# Tuning a nanobody against a Caulobacter phosphopantetheine-binding protein

The target is a phosphopantetheine-binding protein from a Caulobacter species.

Target sequence: MSAQAMVKQDGGQDSVRRVLALVDAMLARKQRPAAAPDGDLREAGLSSLDTVNLMLAVEGEFDLFLPQDEMTPENFRSAEAIARLVERVA

Starting nanobody, numbered sequentially: QVQLQESGGGLVQAGGSLRLSCAASGRTFSIFAMGWFRQAPGKEREFVAAIDLDNGVTYDADSVKGRFAISRDNAKNTVYLQMNSLKPEDTAVYYCAARVLVEDDGEYSLKDYWGQGTQVTVSS

Backbone model:
Amino acid sequence: MSAQAMVKQDGGQDSVRRVLALVDAMLARKQRPAAAPDGDLREAGLSSLDTVNLMLAVEGEFDLFLPQDEMTPENFRSAEAIARLVERVA
Amino acid sequence: QVQLQESGGGLVQAGGSLRLSCAASGRTFSIFAMGWFRQAPGKEREFVAAIDLDNGVTYDADSVKGRFAISRDNAKNTVYLQMNSLKPEDTAVYYCAARVLVEDDGEYSLKDYWGQGTQVTVSS
């Protein structure tokens, strides 16, 4: 992602794709298949600690610092949920 | 279980520099990230900068990119905000925050702890 992406931070499909890349990298390290965009990430095999690490990775990918109130199981249930969160807080 | 103490605020002329410090005490092992937020009168608190204490990766708000730099000491319990090329619009109370890993009944999550703030005033 480049500096030009600053003017396109509201692209929903781009956000989902970027989140899935992070999720699937974590799942691959656990030898698990790629996640569906709406798939439950705990059911896909991510632990609560994996979810904490995913929260941090999302902050790095989108260059933002998530408010604590938004770091909830519901908001991190799937890649689509995370993408909606990113778009709402950005 | 984590206490934060900011220091280094004060009055400075536009174009000048200032360095804020934030010292963490208590259960500092558990801190995953530390950062700075600021709040000007009548405005919402806004993110300024943060650092991941494990890998050293930093995050900066667009409004301060190229002017402010967050860093940490070797013990990873103190962070600094170097503020250069200061502008009157940087005037605010600056708050330190620590993002702490907590565990409850086998479930891990993150919780933020906040300092009391330090005033930075930039005069023209």

All structures and binding effects here are computed, not measured.

## 1. Tyr59→Asn, Glu107→Ala and Ser109→Phe

With these three nanobody changes, predicted affinity falls sharply from the starting design, our first reference. There, Tyr59 in CDR2 lies against target Glu59 and Gly60, while in CDR3 Glu107 forms a salt bridge with target Arg42 and Ser109 grazes target Val52. The variant cannot be placed reliably, and no single change can be blamed.

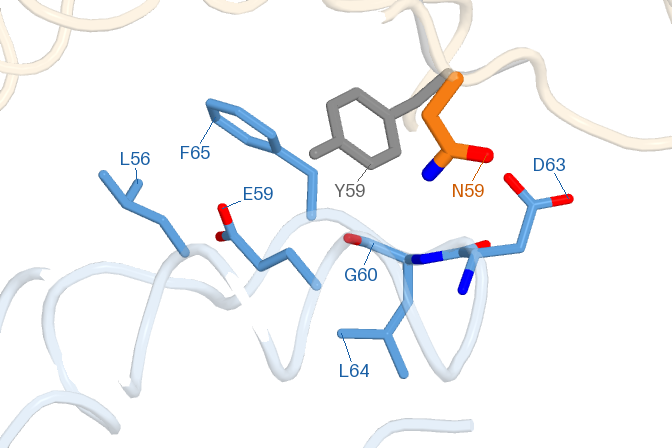
Tyr59→Asn overlaid on the reference pose near target Glu59 and Gly60, with the old side chain gray, the new one orange and target residues blue. These views use one predicted model apiece and draw its polar contacts as dashes; the text follows the consensus of the predictions, so the two can differ.

## 2. Ser109→Gly

The modelled interaction gets weaker, and the binding pose becomes uncertain. Serine hardly reaches target Val52, so lost contact explains little. Glycine may instead make CDR3 too flexible.

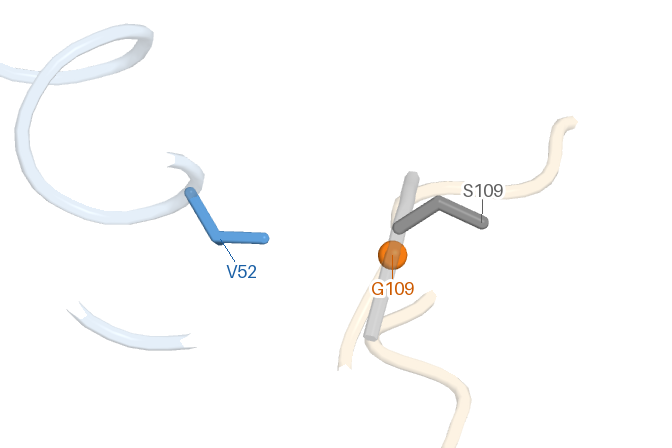
Ser109→Gly beside target Val52.

## 3. Gly106→Tyr

This CDR3 change is predicted to impair binding. Gly106 only brushes target Ser48, and no dependable pose shows what tyrosine does. Glycine allows backbone angles that other residues resist, which the loop may need.

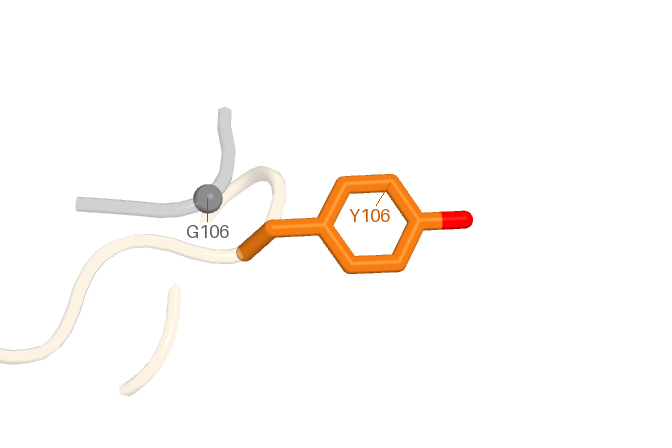
Gly106→Tyr, with no target residue close enough to draw.

## 4. Tyr108→Asn

Predicted affinity decreases greatly. Tyr108 in CDR3 rests on target Ser48 and Leu49, and its backbone hydrogen-bonds to Ser48. The variant's placement is unclear, but a small polar amide probably cannot replace the ring's broad packing surface.

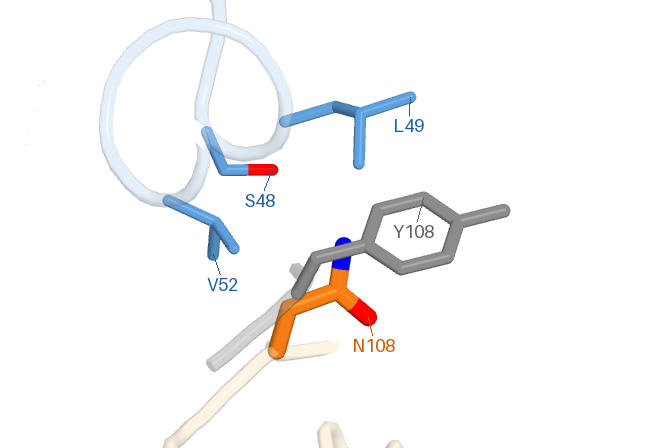
Tyr108→Asn overlaid on the reference pose near target Ser48, Leu49 and Val52.

## 5. Lys111→Asn

Predicted affinity falls, and the complex has no well-defined arrangement. Lys111 in CDR3 makes only marginal contact with target Gln68, so the contacts do not account for the loss.

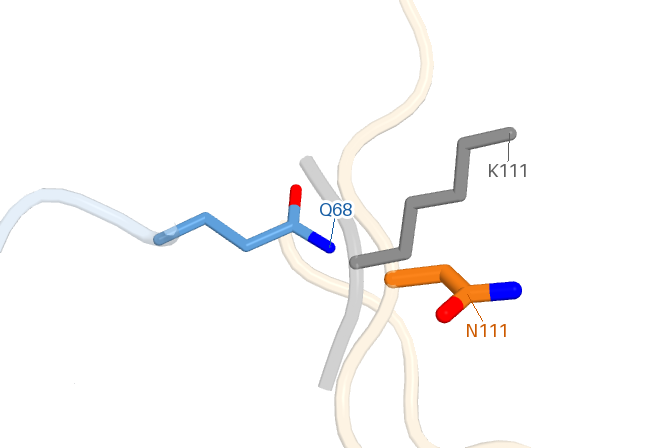
Lys111→Asn beside target Gln68.

## 6. Phe32→Ile, Leu110→Pro and Lys111→Phe

Together these make the modelled interaction much weaker, with no trustworthy pose. In the reference, Phe32 in CDR1 touches target Leu56, Leu110 in CDR3 covers target Val52 and Met71, and Lys111 skims target Gln68. Proline could both reduce hydrophobic packing and distort the loop, though its effect is not isolated.

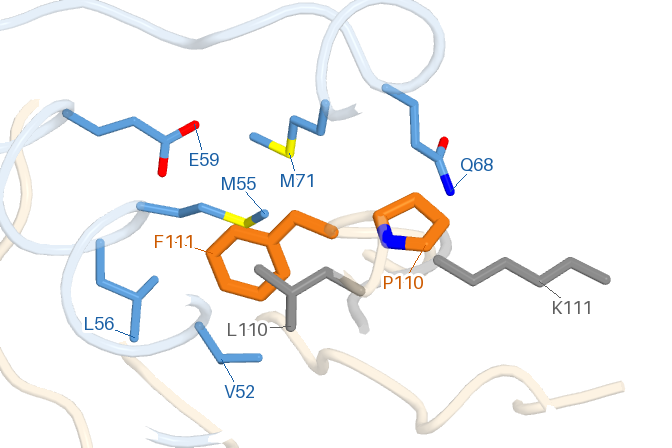
Leu110→Pro and Lys111→Phe near target Val52, Gln68 and Met71.

## 7. Leu101→Thr

Threonine here is predicted to impair binding. Leu101 in CDR3 makes a hydrophobic contact with target Val52. The new pose is uncertain, but a shorter, more polar side chain plausibly fits that surface less well.

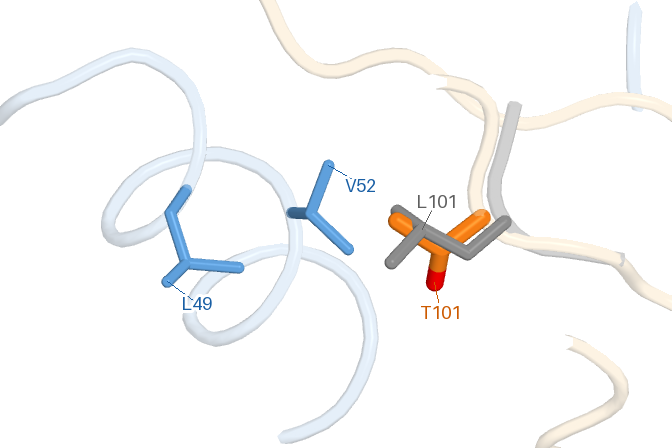
Leu101→Thr near target Leu49 and Val52.

## 8. Tyr108→Leu

Predicted affinity falls steeply, and the variant finds no convincing placement. Leucine is hydrophobic, yet like asparagine it fails to replace tyrosine against target Ser48 and Leu49. That suggests the ring's size or flat shape matters.

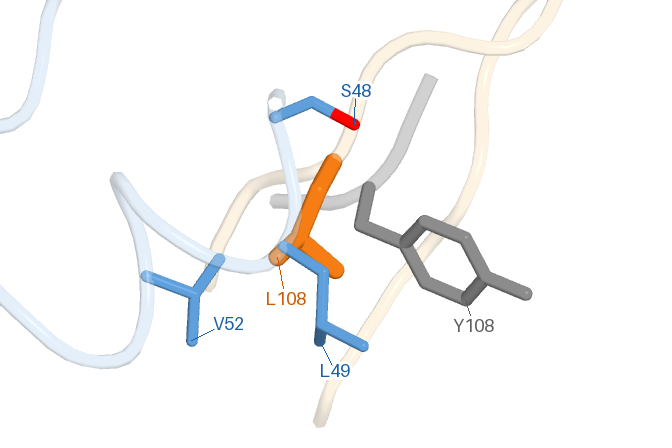
Tyr108→Leu overlaid on the reference pose near target Ser48, Leu49 and Val52.

## 9. Tyr59→Leu, Arg99→Lys and Ser109→Ile

The modelled interaction gets far weaker. Arg99 in CDR3 forms a salt bridge with target Glu59, packs against target Phe65 and Met71, and hydrogen-bonds to the backbone of target Leu66. Lysine keeps the charge, but the variant also removes the ring at 59 and adds bulk at 109. With the pose unresolved, these effects cannot be separated.

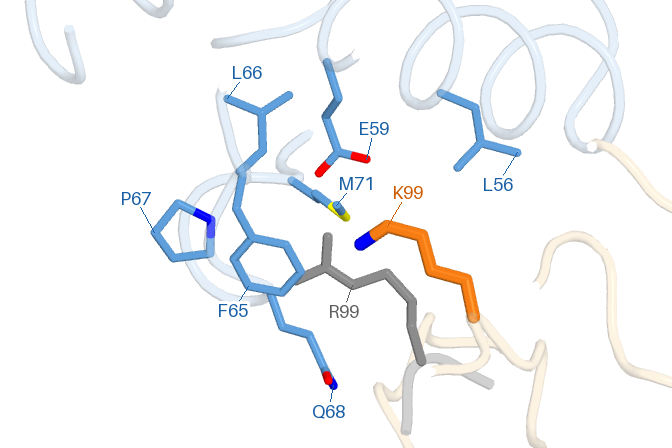
Arg99→Lys near target Glu59, Phe65, Leu66 and Met71.

## 10. Gly106→Pro

Predicted affinity decreases markedly, leaving no reliable pose. Glycine's faint contact with target Ser48 is little to lose. More likely, proline's constrained backbone disturbs the loop just ahead of nanobody Glu107 and Tyr108.

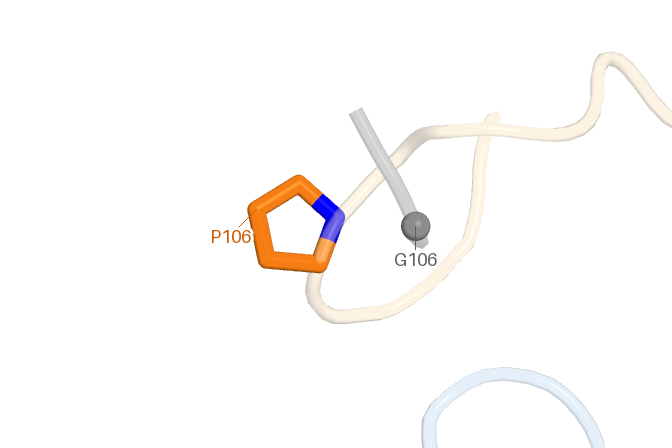
Gly106→Pro overlaid on the reference pose, with no target residue close enough to draw.

## 11. Tyr59→Trp

Predicted affinity rises, and this variant becomes the reference. Tyrosine lay against target Glu59 and Gly60. Tryptophan spreads over target Glu59, Asp63, Leu64 and Phe65, with hydrogen bonds to the backbone of Glu59 and Leu64. A larger ring carrying an NH donor seems well suited to this junction of helix and loop.

Target Asp63 also loses its salt bridge with nanobody Lys65 and its unfavorable proximity to nanobody Asp62.

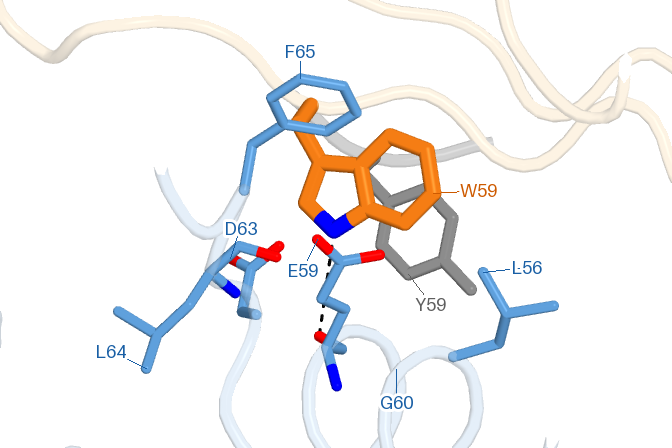
Tyr59→Trp near target Glu59, Asp63, Leu64 and Phe65.

## 12. Gly106→Arg

Arginine is predicted to impair binding severely, and its placement is unresolved. Aromatic, cyclic and charged replacements have all lost ground at a position that scarcely meets target Ser48. This points to a role for glycine in shaping the loop.

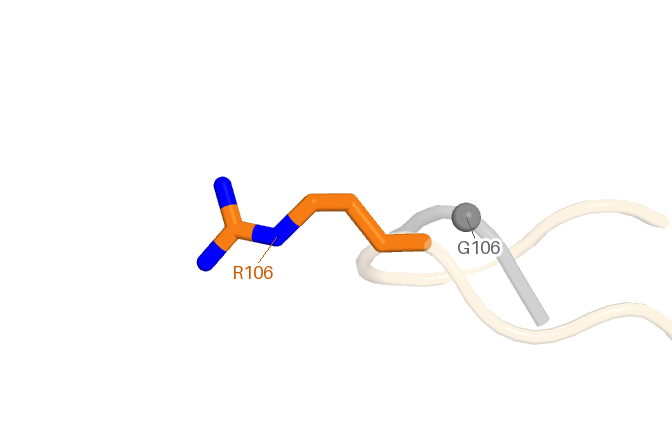
Gly106→Arg, with no target residue close enough to draw.

## 13. Asn55→Asp, Trp59→Tyr and Leu101→Val

Predicted affinity falls a long way, and the pose is in doubt. Asn55 in CDR2 has no steady target contact, while Leu101 touches target Leu49 and Val52 in this reference. Undoing the tryptophan probably costs something, but the added negative charge and shorter side chain at 101 may also contribute.

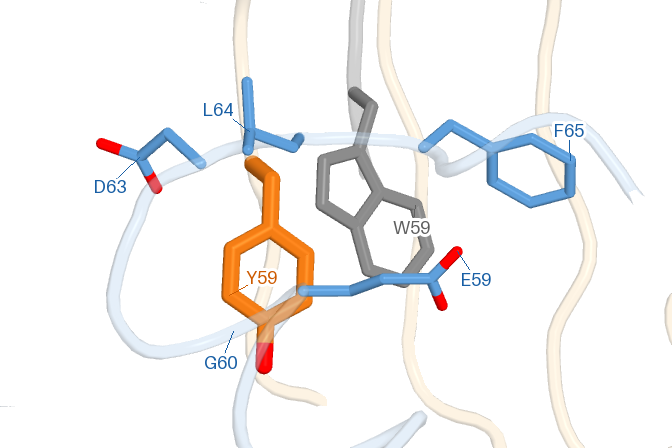
Trp59→Tyr near target Glu59, Asp63, Leu64 and Phe65.

## 14. Arg99→Lys

On its own, this change makes the modelled interaction weaker. Lysine keeps the salt bridge to target Glu59, the hydrogen bond to target Leu66 and the packing on target Phe65, but loses target Met71.

The nanobody also shifts. Its Trp59 trades packing on target Leu64 and Phe65 for Gly60, while its Phe32 and Phe47 pick up target Val52 and Asp63, respectively. The slimmer lysine may fill the site less well in this setting.

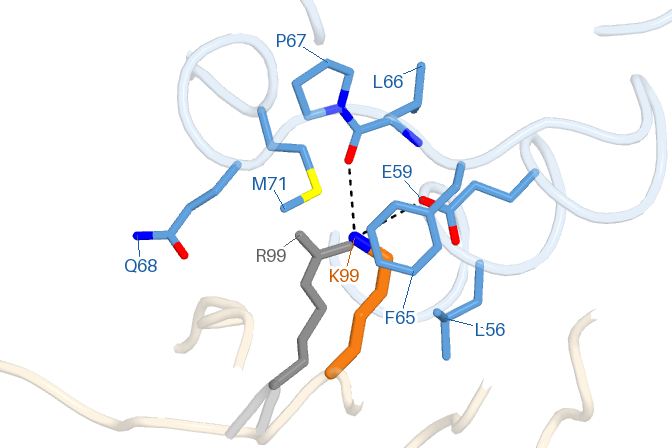
Arg99→Lys near target Glu59, Phe65, Leu66 and Met71.

## 15. Phe32→Ala, Asp52→Asn and Arg99→Lys

Predicted affinity increases greatly, and all three changes enter the reference. Lys99 keeps arginine's contacts, this time including target Met71. Ala32 barely reaches target Leu56, where phenylalanine packed. In CDR2, Asn52 brushes that leucine, whereas aspartate had no steady contact.

Nanobody Trp59 and Phe47 rearrange their packing as with lysine alone, and nanobody Asp60 comes near the like-charged target Asp63. Since lysine alone is unfavorable, the gain requires one or both of its companions. Removing a bulky ring or a negative charge may let the nanobody seat better, but the contacts do not say which.

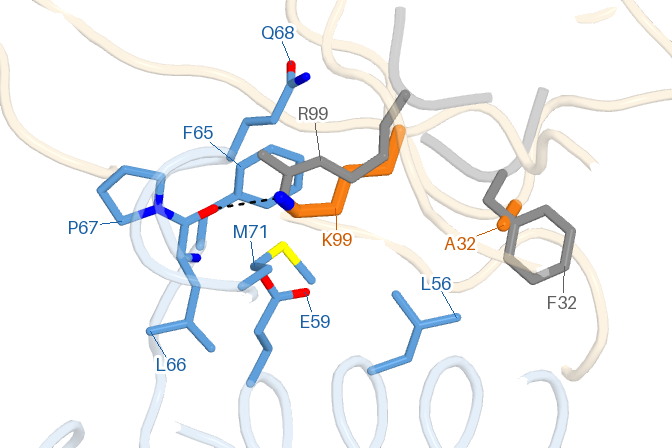
Arg99→Lys and Phe32→Ala near target Leu56, Glu59, Phe65 and Met71.

## 16. Leu101→Phe

Predicted affinity decreases. Leucine touches target Leu49 and Val52, but phenylalanine keeps only Val52, and nanobody Tyr108 stops packing against target Ser48. Taken with the threonine result, this suggests a site that suits a medium-sized aliphatic side chain.

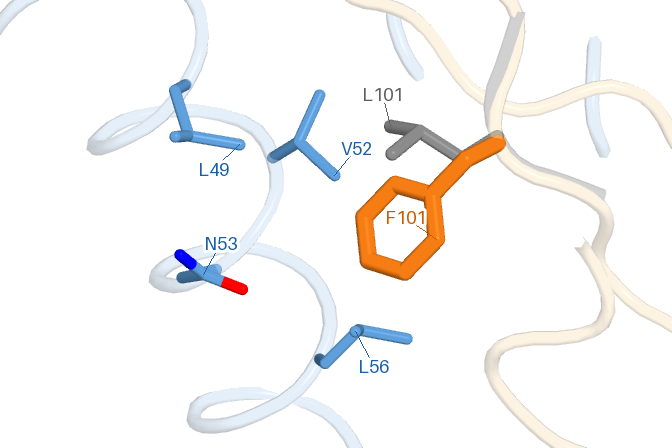
Leu101→Phe near target Leu49 and Val52.

## 17. Asp112→Ile

The modelled interaction gets stronger, making this the new reference. Asp112 in CDR3 contacts only target Gln68, through packing and hydrogen bonds. Isoleucine gives up the bond to that residue's backbone but keeps the one from its own backbone, and extends its packing to target Pro67 and Met71. Those nonpolar neighbors probably prefer a hydrocarbon to a carboxylate.

Nanobody Leu110 gains a backbone hydrogen bond to target Gln68 and loses contact with target Leu56. Lys99 stops packing against target Glu59 but retains the salt bridge.

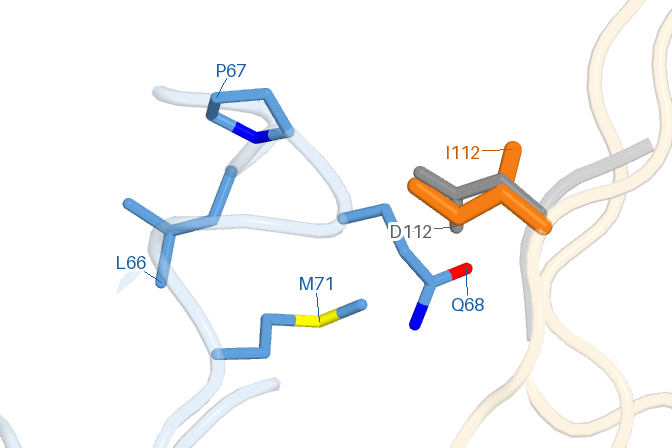
Asp112→Ile near target Pro67, Gln68 and Met71.

## 18. Lys99→Ile

Predicted affinity falls drastically. The nanobody adopts a different pose, with isoleucine touching only target Met55. The salt bridge to target Glu59, the hydrogen bond to target Leu66 and the packing on target Phe65 and Met71 all disappear. A long, positively charged side chain appears to anchor the binding mode.

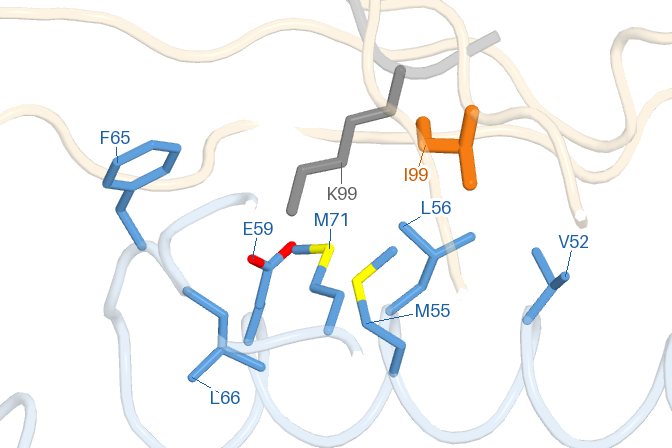
Lys99→Ile near target Met55, Glu59, Phe65 and Met71.

## 19. Ser109→Val

Predicted affinity is essentially unchanged, so the reference keeps serine. Valine likewise only grazes target Val52, and new packing between nanobody Glu107 and target Ser48 brings no clear benefit.

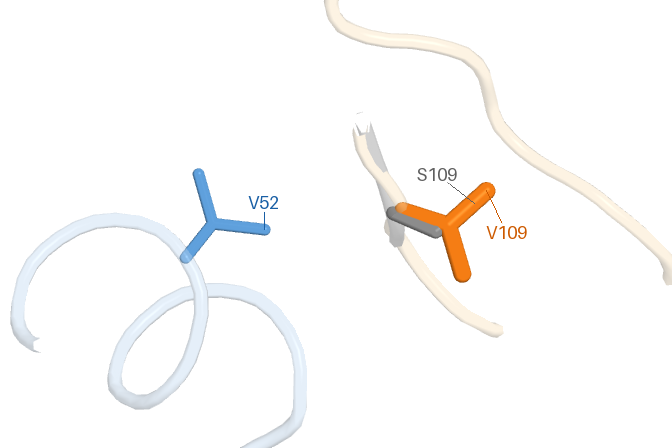
Ser109→Val beside target Val52.

## The final design and what the target wants

The best design is variant 17, carrying Phe32→Ala, Asp52→Asn, Tyr59→Trp, Arg99→Lys and Asp112→Ile. Its interface is confidently modelled, and its predicted affinity is far above that of the start.

Final sequence: QVQLQESGGGLVQAGGSLRLSCAASGRTFSIAAMGWFRQAPGKEREFVAAINLDNGVTWDADSVKGRFAISRDNAKNTVYLQMNSLKPEDTAVYYCAAKVLVEDDGEYSLKIYWGQGTQVTVSS

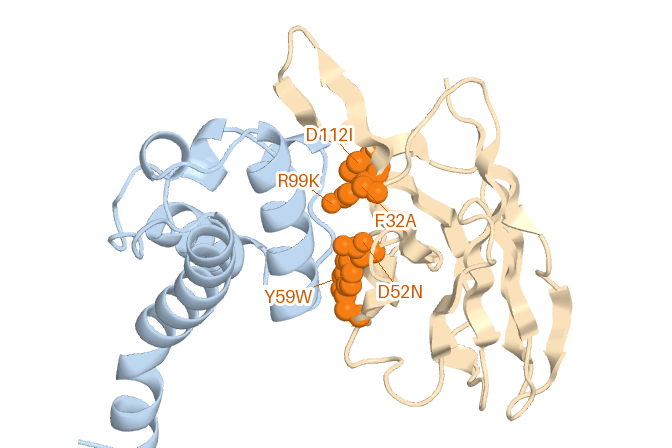
The final complex, with the target pale blue, the nanobody pale orange and side chains that differ from the start as orange spheres.

The predictions favor a long, positive side chain at nanobody position 99, pairing with target Glu59 and reaching the backbone of target Leu66. Lysine comes out ahead only in the company of Ala32 and Asn52. Nearby, nanobody Phe37, Phe47, Ala50 and Ala97 surround target Phe65, and tryptophan is preferred at 59, where it covers target Glu59, Gly60 and Asp63 and hydrogen-bonds to the backbone of Leu64.

Along CDR3, they favor leucine at 101 against target Leu49 and Val52, tyrosine at 108 against target Ser48 and Leu49, and isoleucine at 112 against target Pro67, Gln68 and Met71. Nanobody Leu110 adds hydrophobic packing, and its Glu107 and Lys65 form salt bridges with target Arg42 and Asp63 in the final model, though none of the three is tested alone.

The predictions argue against removing the charge at 99, losing the ring at 108, or putting threonine or phenylalanine at 101. Even residues that hardly touch the target need care: keep Gly106 and Lys111, and avoid glycine at 109.